Nanobody replacements against signal peptidase complex subunit 3

Target, signal peptidase complex subunit 3 from Tetraselmis: MHSVLVRANALLTFAGTTLSFMALGAMFTDFFHKSSPEVAMSIKSVERLYNTPSGNDEAYVVMDLQADLRSVFSWNTKQLFLFINVEYETNKNQLNQVVVFDKIVQTRESAVISNKKLRNKYNLVDQGRNLRGRQVNLTVTWQVMPIVGALYTQSQTFQATLPKEYVVSKGFRY

Starting nanobody, numbered sequentially along its chain: EVQLVESGGGVVQPGGSLRLSCVASRITYTLKAMAWYRQTPGNQRDWLATIFKTGWTNYADSVKGRFTVSRDNAKNTVYLQMNSLRPEDTALYYCRDYNYDYWGQGTLVTVSS

The predicted pose of the binder on its target:
Amino acid sequence: MHSVLVRANALLTFAGTTLSFMALGAMFTDFFHKSSPEVAMSIKSVERLYNTPSGNDEAYVVMDLQADLRSVFSWNTKQLFLFINVEYETNKNQLNQVVVFDKIVQTRESAVISNKKLRNKYNLVDQGRNLRGRQVNLTVTWQVMPIVGALYTQSQTFQATLPKEYVVSKGFRY
Amino acid sequence: EVQLVESGGGVVQPGGSLRLSCVASRITYTLKAMAWYRQTPGNQRDWLATIFKTGWTNYADSVKGRFTVSRDNAKNTVYLQMNSLRPEDTALYYCRDYNYDYWGQGTLVTVSS
Repeated sequence: MHSVLVRANALLTFAGTTLSFMALGAMFTDFFHKSSPEVAMSIKSVERLYNTPSGNDEAYVVMDLQADLRSVFSWNTKQLFLFINVEYETNKNQLNQVVVFDKIVQTRESAVISNKKLRNKYNLVDQGRNLRGRQVNLTVTWQVMPIVGALYTQSQTFQATLPKEYVVSKGFRY
Repeated sequence: EVQLVESGGGVVQPGGSLRLSCVASRITYTLKAMAWYRQTPGNQRDWLATIFKTGWTNYADSVKGRFTVSRDNAKNTVYLQMNSLRPEDTALYYCRDYNYDYWGQGTLVTVSS
């Protein structure tokens, strides 16, 4: 009876110690991983930019996203969470951030993205009338989710300007 | 602040070749992700090809196999080699910088007999 408890404790200690060393080893080898992600993005067109009856400006945009994130994948990479923010300042708020697109990238093979007509998945909505002529930052962010260790985040920012007038019928092309 | 300058356009016979160049107006501005576009009168600008600083490239299906984008980082220059030119390739050709959304003024390519 007592030898069973002592043996169970020894097994748990050995398992915990072994897993801890394996985790530290994995994190150490991943430290030497070199990555060179390539991302390019722009707004291709604005299909609609209007003020809703509730008083909020709303935009529907078509974006151009080209990305090669294959080099971000290592043996320790579970997946990437990619998302796109539209960021801008107004007199009322120093920083407005609206997520317009997201995607989970689960494999190295699917980490090449070339979408020349990427529509926003989530509406670009301002809490007032601040979108006309607005300079915005388009920030592409990818969160690297490792098998072992803490997730980390990388991003790249691109500049754009929204149309000076509302777009209701024809669309606006850059 | 920074302008992109295209060059190398001209008149060429069908089946001919041209090489376009794109440079930044300021020597201190390093070209990063760059693209080539073309525009015919009365139409939207069409994307042709993108080249990244590492040399990774993407091509539009309409020009894949005939056009080659390249860069020389030592000269801070991006090129578009156009082969097997057709009359429908007649257009104003632009280069573009994605990071700050800079565009050039364009260079005219005419393919005619």

All structures were predicted, and all outcomes were computed from their binding interfaces rather than measured.

1. T54K, in CDR2, was predicted to improve binding and became the running best. Thr54 had packed against the target's Glu38 and hydrogen-bonded to it through both backbone and side chain. Lys54 gave up the side-chain bond but added packing and a hydrogen bond with the target's loop residue Ser36, suggesting that its longer reach helped.

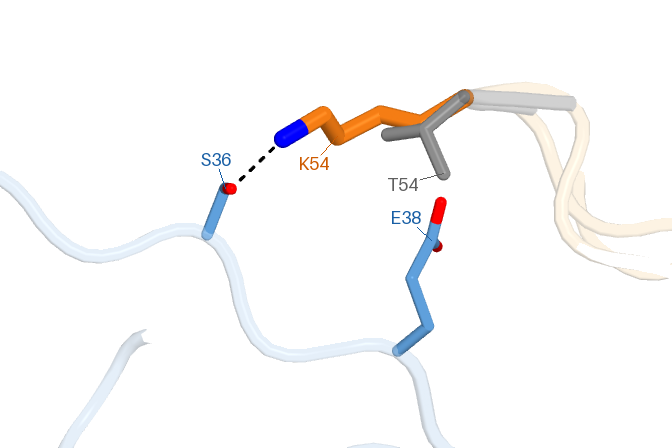
T54K, with the old side chain in gray, the new one in orange, and target Ser36 and Glu38 in blue. In every panel, a dashed line is a polar contact in that particular model; the description keeps to bonds found in a majority of the models.

2. W56Y/R96T, in CDR2 and CDR3, was predicted to be very harmful. Trp56 had lain against the target's Gln66, Ala67, Asp68 and Val112, and Arg96 had hydrogen-bonded to its Ser42. The mutant could not be placed reliably, and neither smaller side chain could be blamed alone.

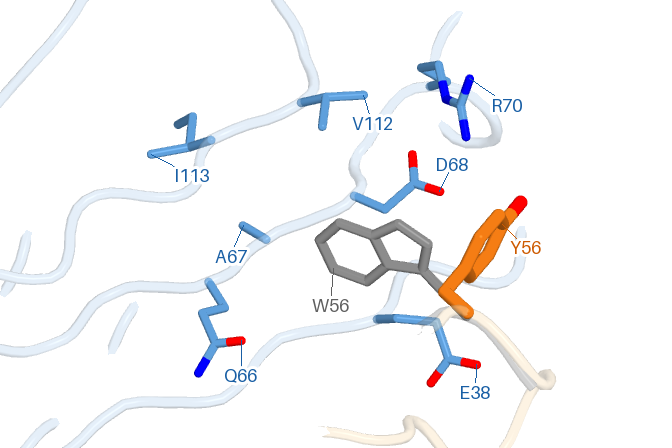
W56Y laid onto the earlier design's pose, near target Gln66, Ala67, Asp68 and Val112.

3. With W56Y/Y100H, predicted affinity decreased sharply. Of the tryptophan's four target partners, Tyr56 retained only Val112, while His100 in CDR3 grazed the target's Gln159 as Tyr100 had. The binder's Asn99 lost its backbone bond with Gln159, although Asn58 gained a hydrogen bond to target Ser114. The smaller ring at 56 was a plausible cause, but was not tested alone.

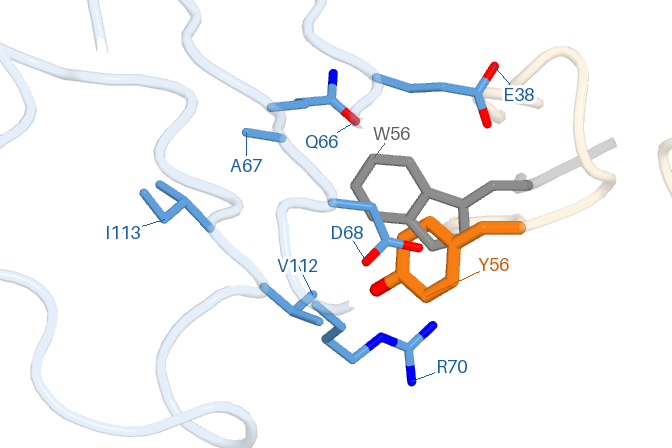
W56Y beside target Gln66, Ala67, Asp68 and Val112.

4. R96F was computed to be unfavorable. Phe96 rested against the target's strand residue Ser42 but could not supply arginine's hydrogen bond. Elsewhere, the binder's Trp56 left target Gln66, and Asn58 gained a bond to target Ser114. In this background the losses apparently outweighed the gains.

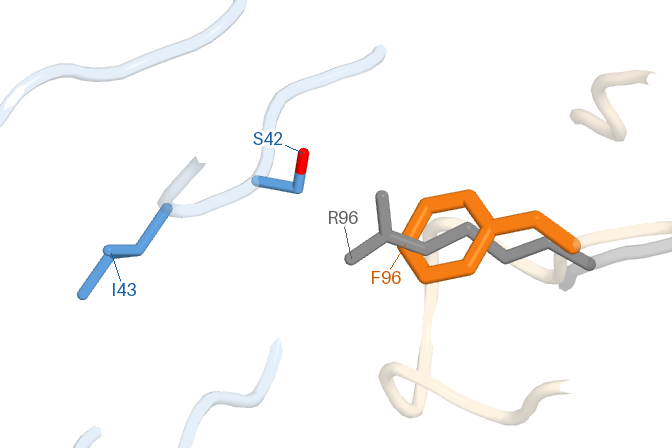
R96F beside target Ser42 and Ile43.

5. F52I/D101L, in CDR2 and CDR3, was predicted to impair binding severely. Phe52 had covered the target's strand residues Glu38, Val39, Ala40 and Gln66, whereas Asp101 had only brushed its Gln159. No dependable complex emerged. Branched isoleucine may have been a poor substitute for a flat ring, though Leu101 could also have contributed.

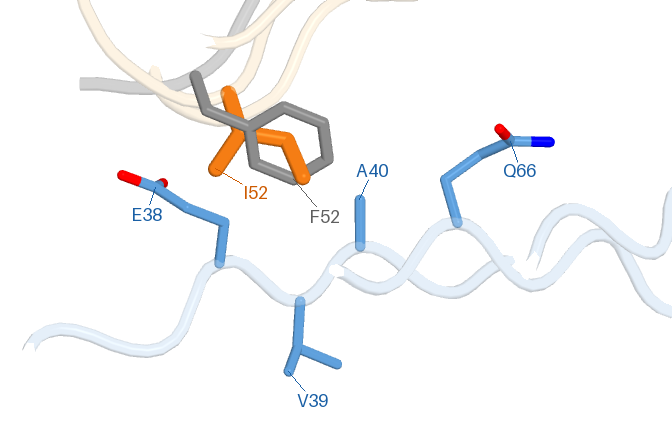
F52I among target Glu38, Val39, Ala40 and Gln66.

6. R96L was computed to be strongly unfavorable, and left the binding orientation uncertain. Leucine could not reproduce arginine's hydrogen bond to the target's Ser42, but neither could phenylalanine, which had cost less. Side-chain shape therefore probably mattered too.

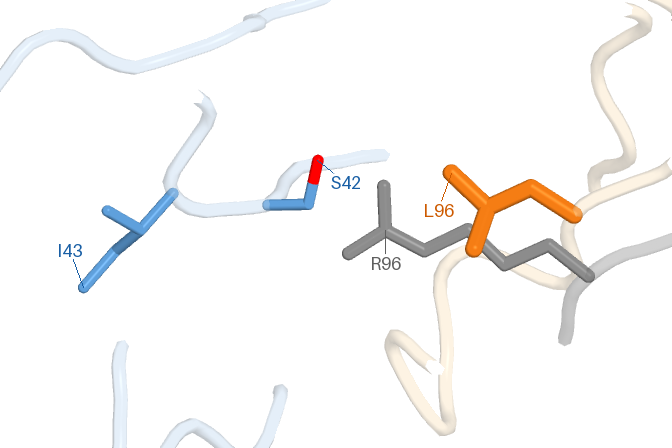
R96L near target Ser42 and Ile43.

7. With R96F/N99Q, both in CDR3, predicted affinity increased, and the pair joined T54K in the running best. Phe96 again traded a hydrogen bond for packing at the target's Ser42. Gln99 kept the backbone pairing with target Gln159 and added a hydrogen bond to the backbone of target Thr157. The binder's Gln44 and Trp56 lost packing with target Arg173 and Gln66, respectively. Since R96F alone had been unfavorable, the gain pointed to N99Q, whose extra methylene presumably let the amide reach the strand.

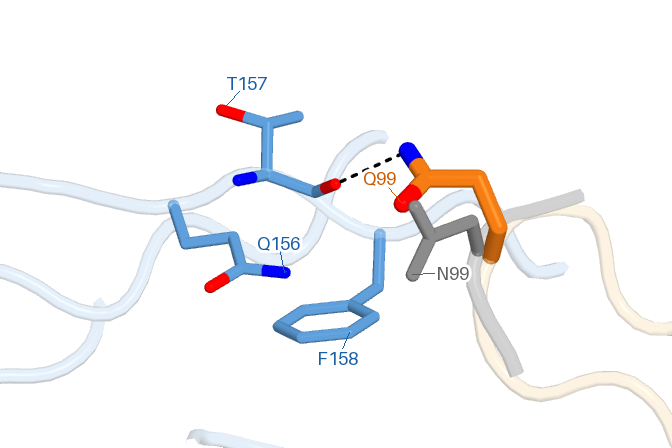
N99Q alongside target Gln156, Thr157 and Phe158.

8. Y98Q/Q99N, in CDR3, was predicted to be very harmful. Tyr98 had packed against the target's Ala40, Met41, Ser42 and Phe158 and hydrogen-bonded to its Asp64 and Gln66. No reliable arrangement was found for the mutant. Reverting position 99 alone would have recreated mutant 4, which still docked, so losing the tyrosine was the likely reason.

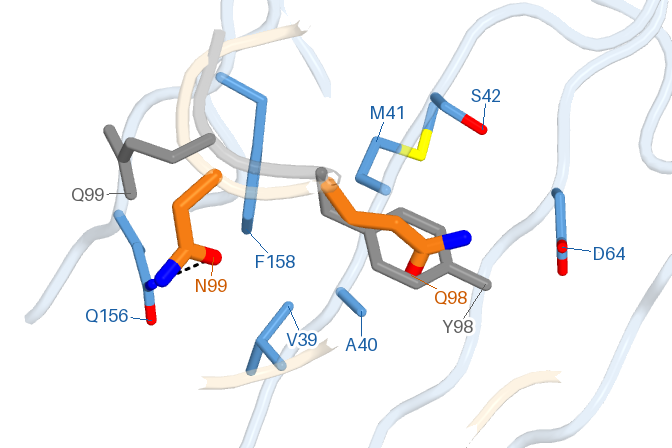
Y98Q/Q99N near target Ala40, Met41, Ser42, Asp64 and Phe158.

9. K54M/F96Y was predicted to be harmless but brought no clear gain, and was not kept. Met54 preserved the packing and backbone bond with the target's Glu38 while losing touch with its Ser36. Tyr96 sat against target Ser42 as Phe96 had. A positive charge at 54 thus seemed dispensable, at least in this pairing.

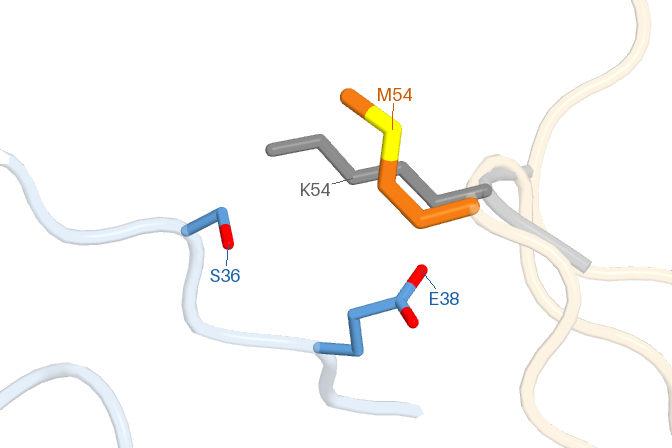
K54M beside target Ser36 and Glu38.

10. Predicted affinity decreased steeply with W56D/Q99R. In the running best, Trp56 leaned on the target's Asp68 and Arg70, and Gln99 bonded to its Thr157 and Gln159. The mutant's placement was unresolved. Aspartate might have been repelled by Asp68, and arginine might have fitted the strand poorly, but the effects were not separated.

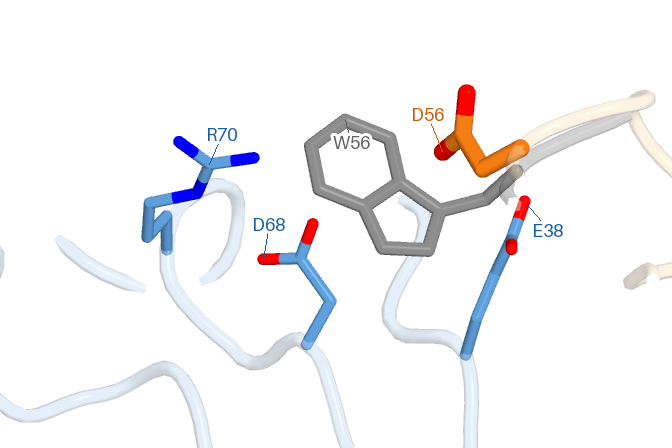
W56D near target Glu38, Asp68 and Arg70.

11. N58S, in CDR2, was predicted to impair binding. The shorter Ser58 hydrogen-bonded to the target's Gln66 just as Asn58 had, so the contacts did not explain the loss.

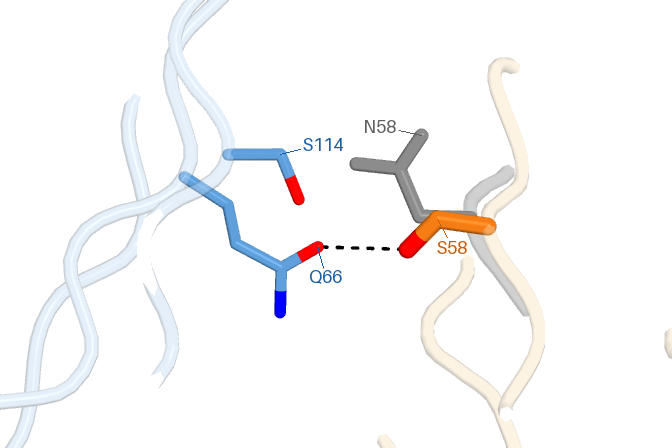
N58S with target Gln66 and Ser114.

12. T50N/Q99S, in CDR2 and CDR3, was computed to be highly unfavorable. Asn50 kept threonine's hydrogen bond to the target's Gln66 but not its packing. Ser99 held the backbone pairing with target Gln159 yet lost the bond to Thr157, probably for lack of length. The binder's Tyr98 also lost its bonds to target Asp64 and Gln66, while Trp56 regained contact with Gln66. Either replacement could have contributed.

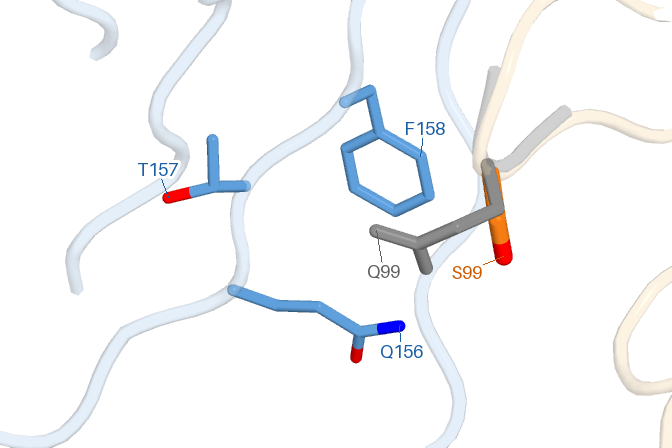
Q99S alongside target Gln156, Thr157 and Phe158.

13. F52Y/Y98F was predicted to impair binding greatly, and gave no trustworthy complex. It added a hydroxyl to the ring covering the target's Glu38, Val39, Ala40 and Gln66, and removed the hydroxyl that had bonded to its Asp64 and Gln66. Crowding at 52, lost bonds at 98, or both may have been responsible.

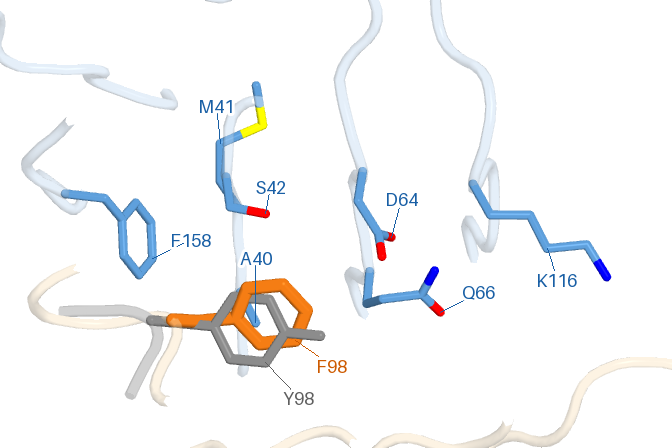
Y98F among target Ala40, Ser42, Asp64, Gln66 and Phe158.

14. K53A/K54L, in CDR2, was predicted to be very harmful. Lys53 had only skimmed the target's Glu38, while Lys54 had contacted both its Ser36 and Glu38. The mutant could not be positioned with confidence, and the old contacts did not explain so large a loss, given that Met54 had been tolerated.

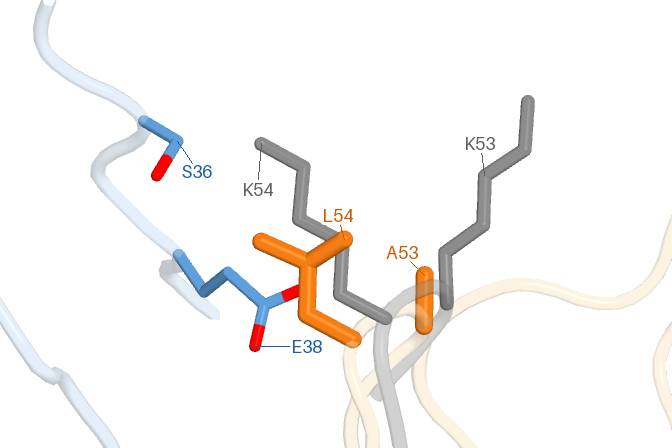
K53A/K54L beside target Ser36 and Glu38.

15. With F52D/Y100N, predicted affinity decreased greatly, and no convincing binding mode remained. Phe52 had covered the target patch around Val39 and Ala40, and Tyr100 had rested on target Gln159. Exchanging both rings for small polar groups probably removed too much packing surface.

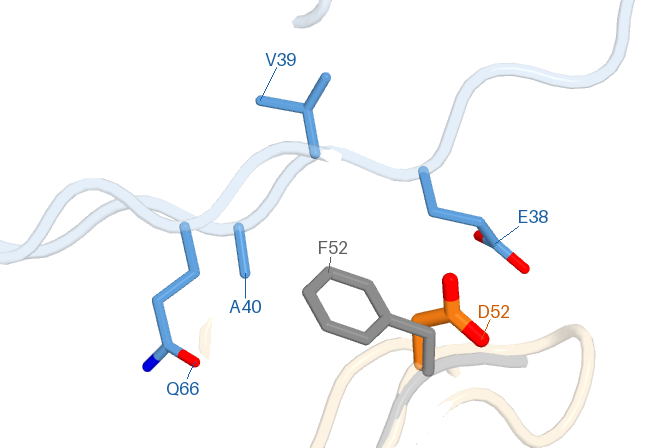
F52D laid onto the earlier design's pose, near target Glu38, Val39, Ala40 and Gln66.

16. T50N/Y98Q was computed to be strongly unfavorable, with no dependable placement. It removed both the threonine that had packed against the target's Gln66 and the tyrosine that had spanned its Ala40, Asp64 and Phe158. Amides presumably filled these spaces poorly, consistent with mutants 8 and 12.

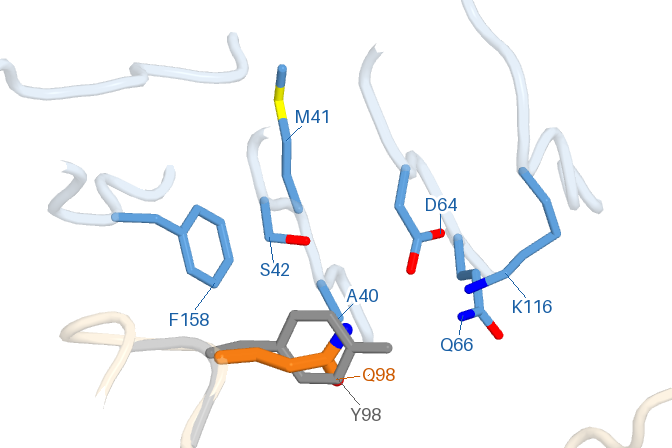
Y98Q laid onto the earlier design's pose, near target Ala40, Asp64, Gln66 and Phe158.

17. T50L/D101N was predicted to be helpful and was carried into the running best. Leu50 packed against the target's Gln66 without threonine's hydrogen bond. Asp101 had rested on target Ala160, whereas neutral Asn101 only grazed target Ser42 and Gln159. The binder's Phe52 shifted from Gln66 to target Ala67 and Asp68, and its framework Gln44 regained packing with target Arg173. Meanwhile, the binder's Trp56 left Asp68 and its Tyr98 lost the bond to Gln66. Rearranged packing or removal of a charge may have helped, but neither replacement was isolated.

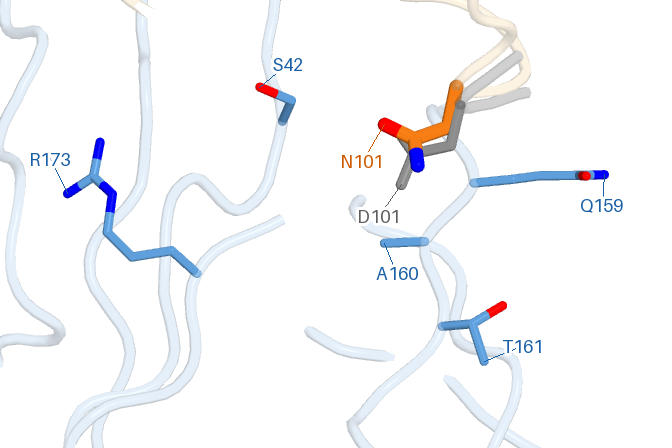
D101N near target Ser42, Gln159 and Ala160.

18. A33F/K54R, in CDR1 and CDR2, was predicted to impair binding severely. Ala33 had scarcely met the target's Val39 and Ala40, while Phe33 pressed against its Ala40, Gln156 and Phe158. Arg54 still contacted target Ser36 and Glu38 but lost both of lysine's hydrogen bonds to Ser36. Packing also changed at the binder's Phe52, Trp56 and Tyr98. Crowding by the new ring or the lost bonds may have outweighed the added contacts.

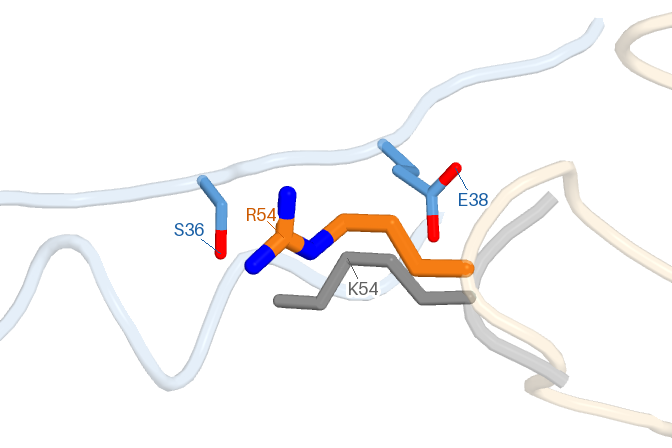
K54R beside target Ser36 and Glu38.

The overall best was mutant 17, carrying T50L/T54K/R96F/N99Q/D101N. Its predicted binding was far better than that of the starting nanobody, and its interface was modelled with confidence.

Final sequence: EVQLVESGGGVVQPGGSLRLSCVASRITYTLKAMAWYRQTPGNQRDWLALIFKKGWTNYADSVKGRFTVSRDNAKNTVYLQMNSLRPEDTALYYCFDYQYNYWGQGTLVTVSS

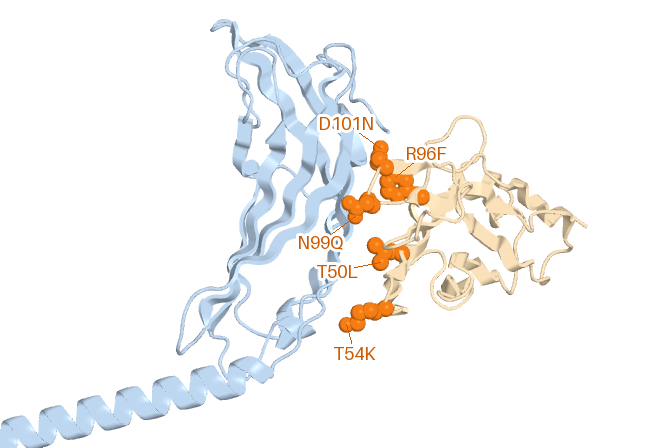
The final complex, with the target in pale blue, the binder in pale orange, and the side chains that differ from the start as orange spheres.

The predictions favored a binder that laid CDR2 and CDR3 aromatics across the target's strands: Phe52 over Glu38 to Ala40, Trp56 against Val112, and Tyr98 against Ala40 to Ser42 and Phe158, with a hydrogen bond to Asp64. Around these, they favored polar side chains with enough reach: Lys54 to target Ser36, Asn58 to target Gln66 and Ser114, and Gln99 to the backbone of target Thr157. Binder position 96 accepted an aromatic ring alongside Gln99, and Leu50 and Asn101 were favored as a pair.

The predictions disfavored Leu96, Ser58 and every mutant that altered the rings at 52, 56 or 98, although those changes always came with a second replacement. Mutants containing Asn50, K53A/K54L or A33F/K54R also fared badly. Overall, they favored preserving the aromatic core and tuning the side chains around it.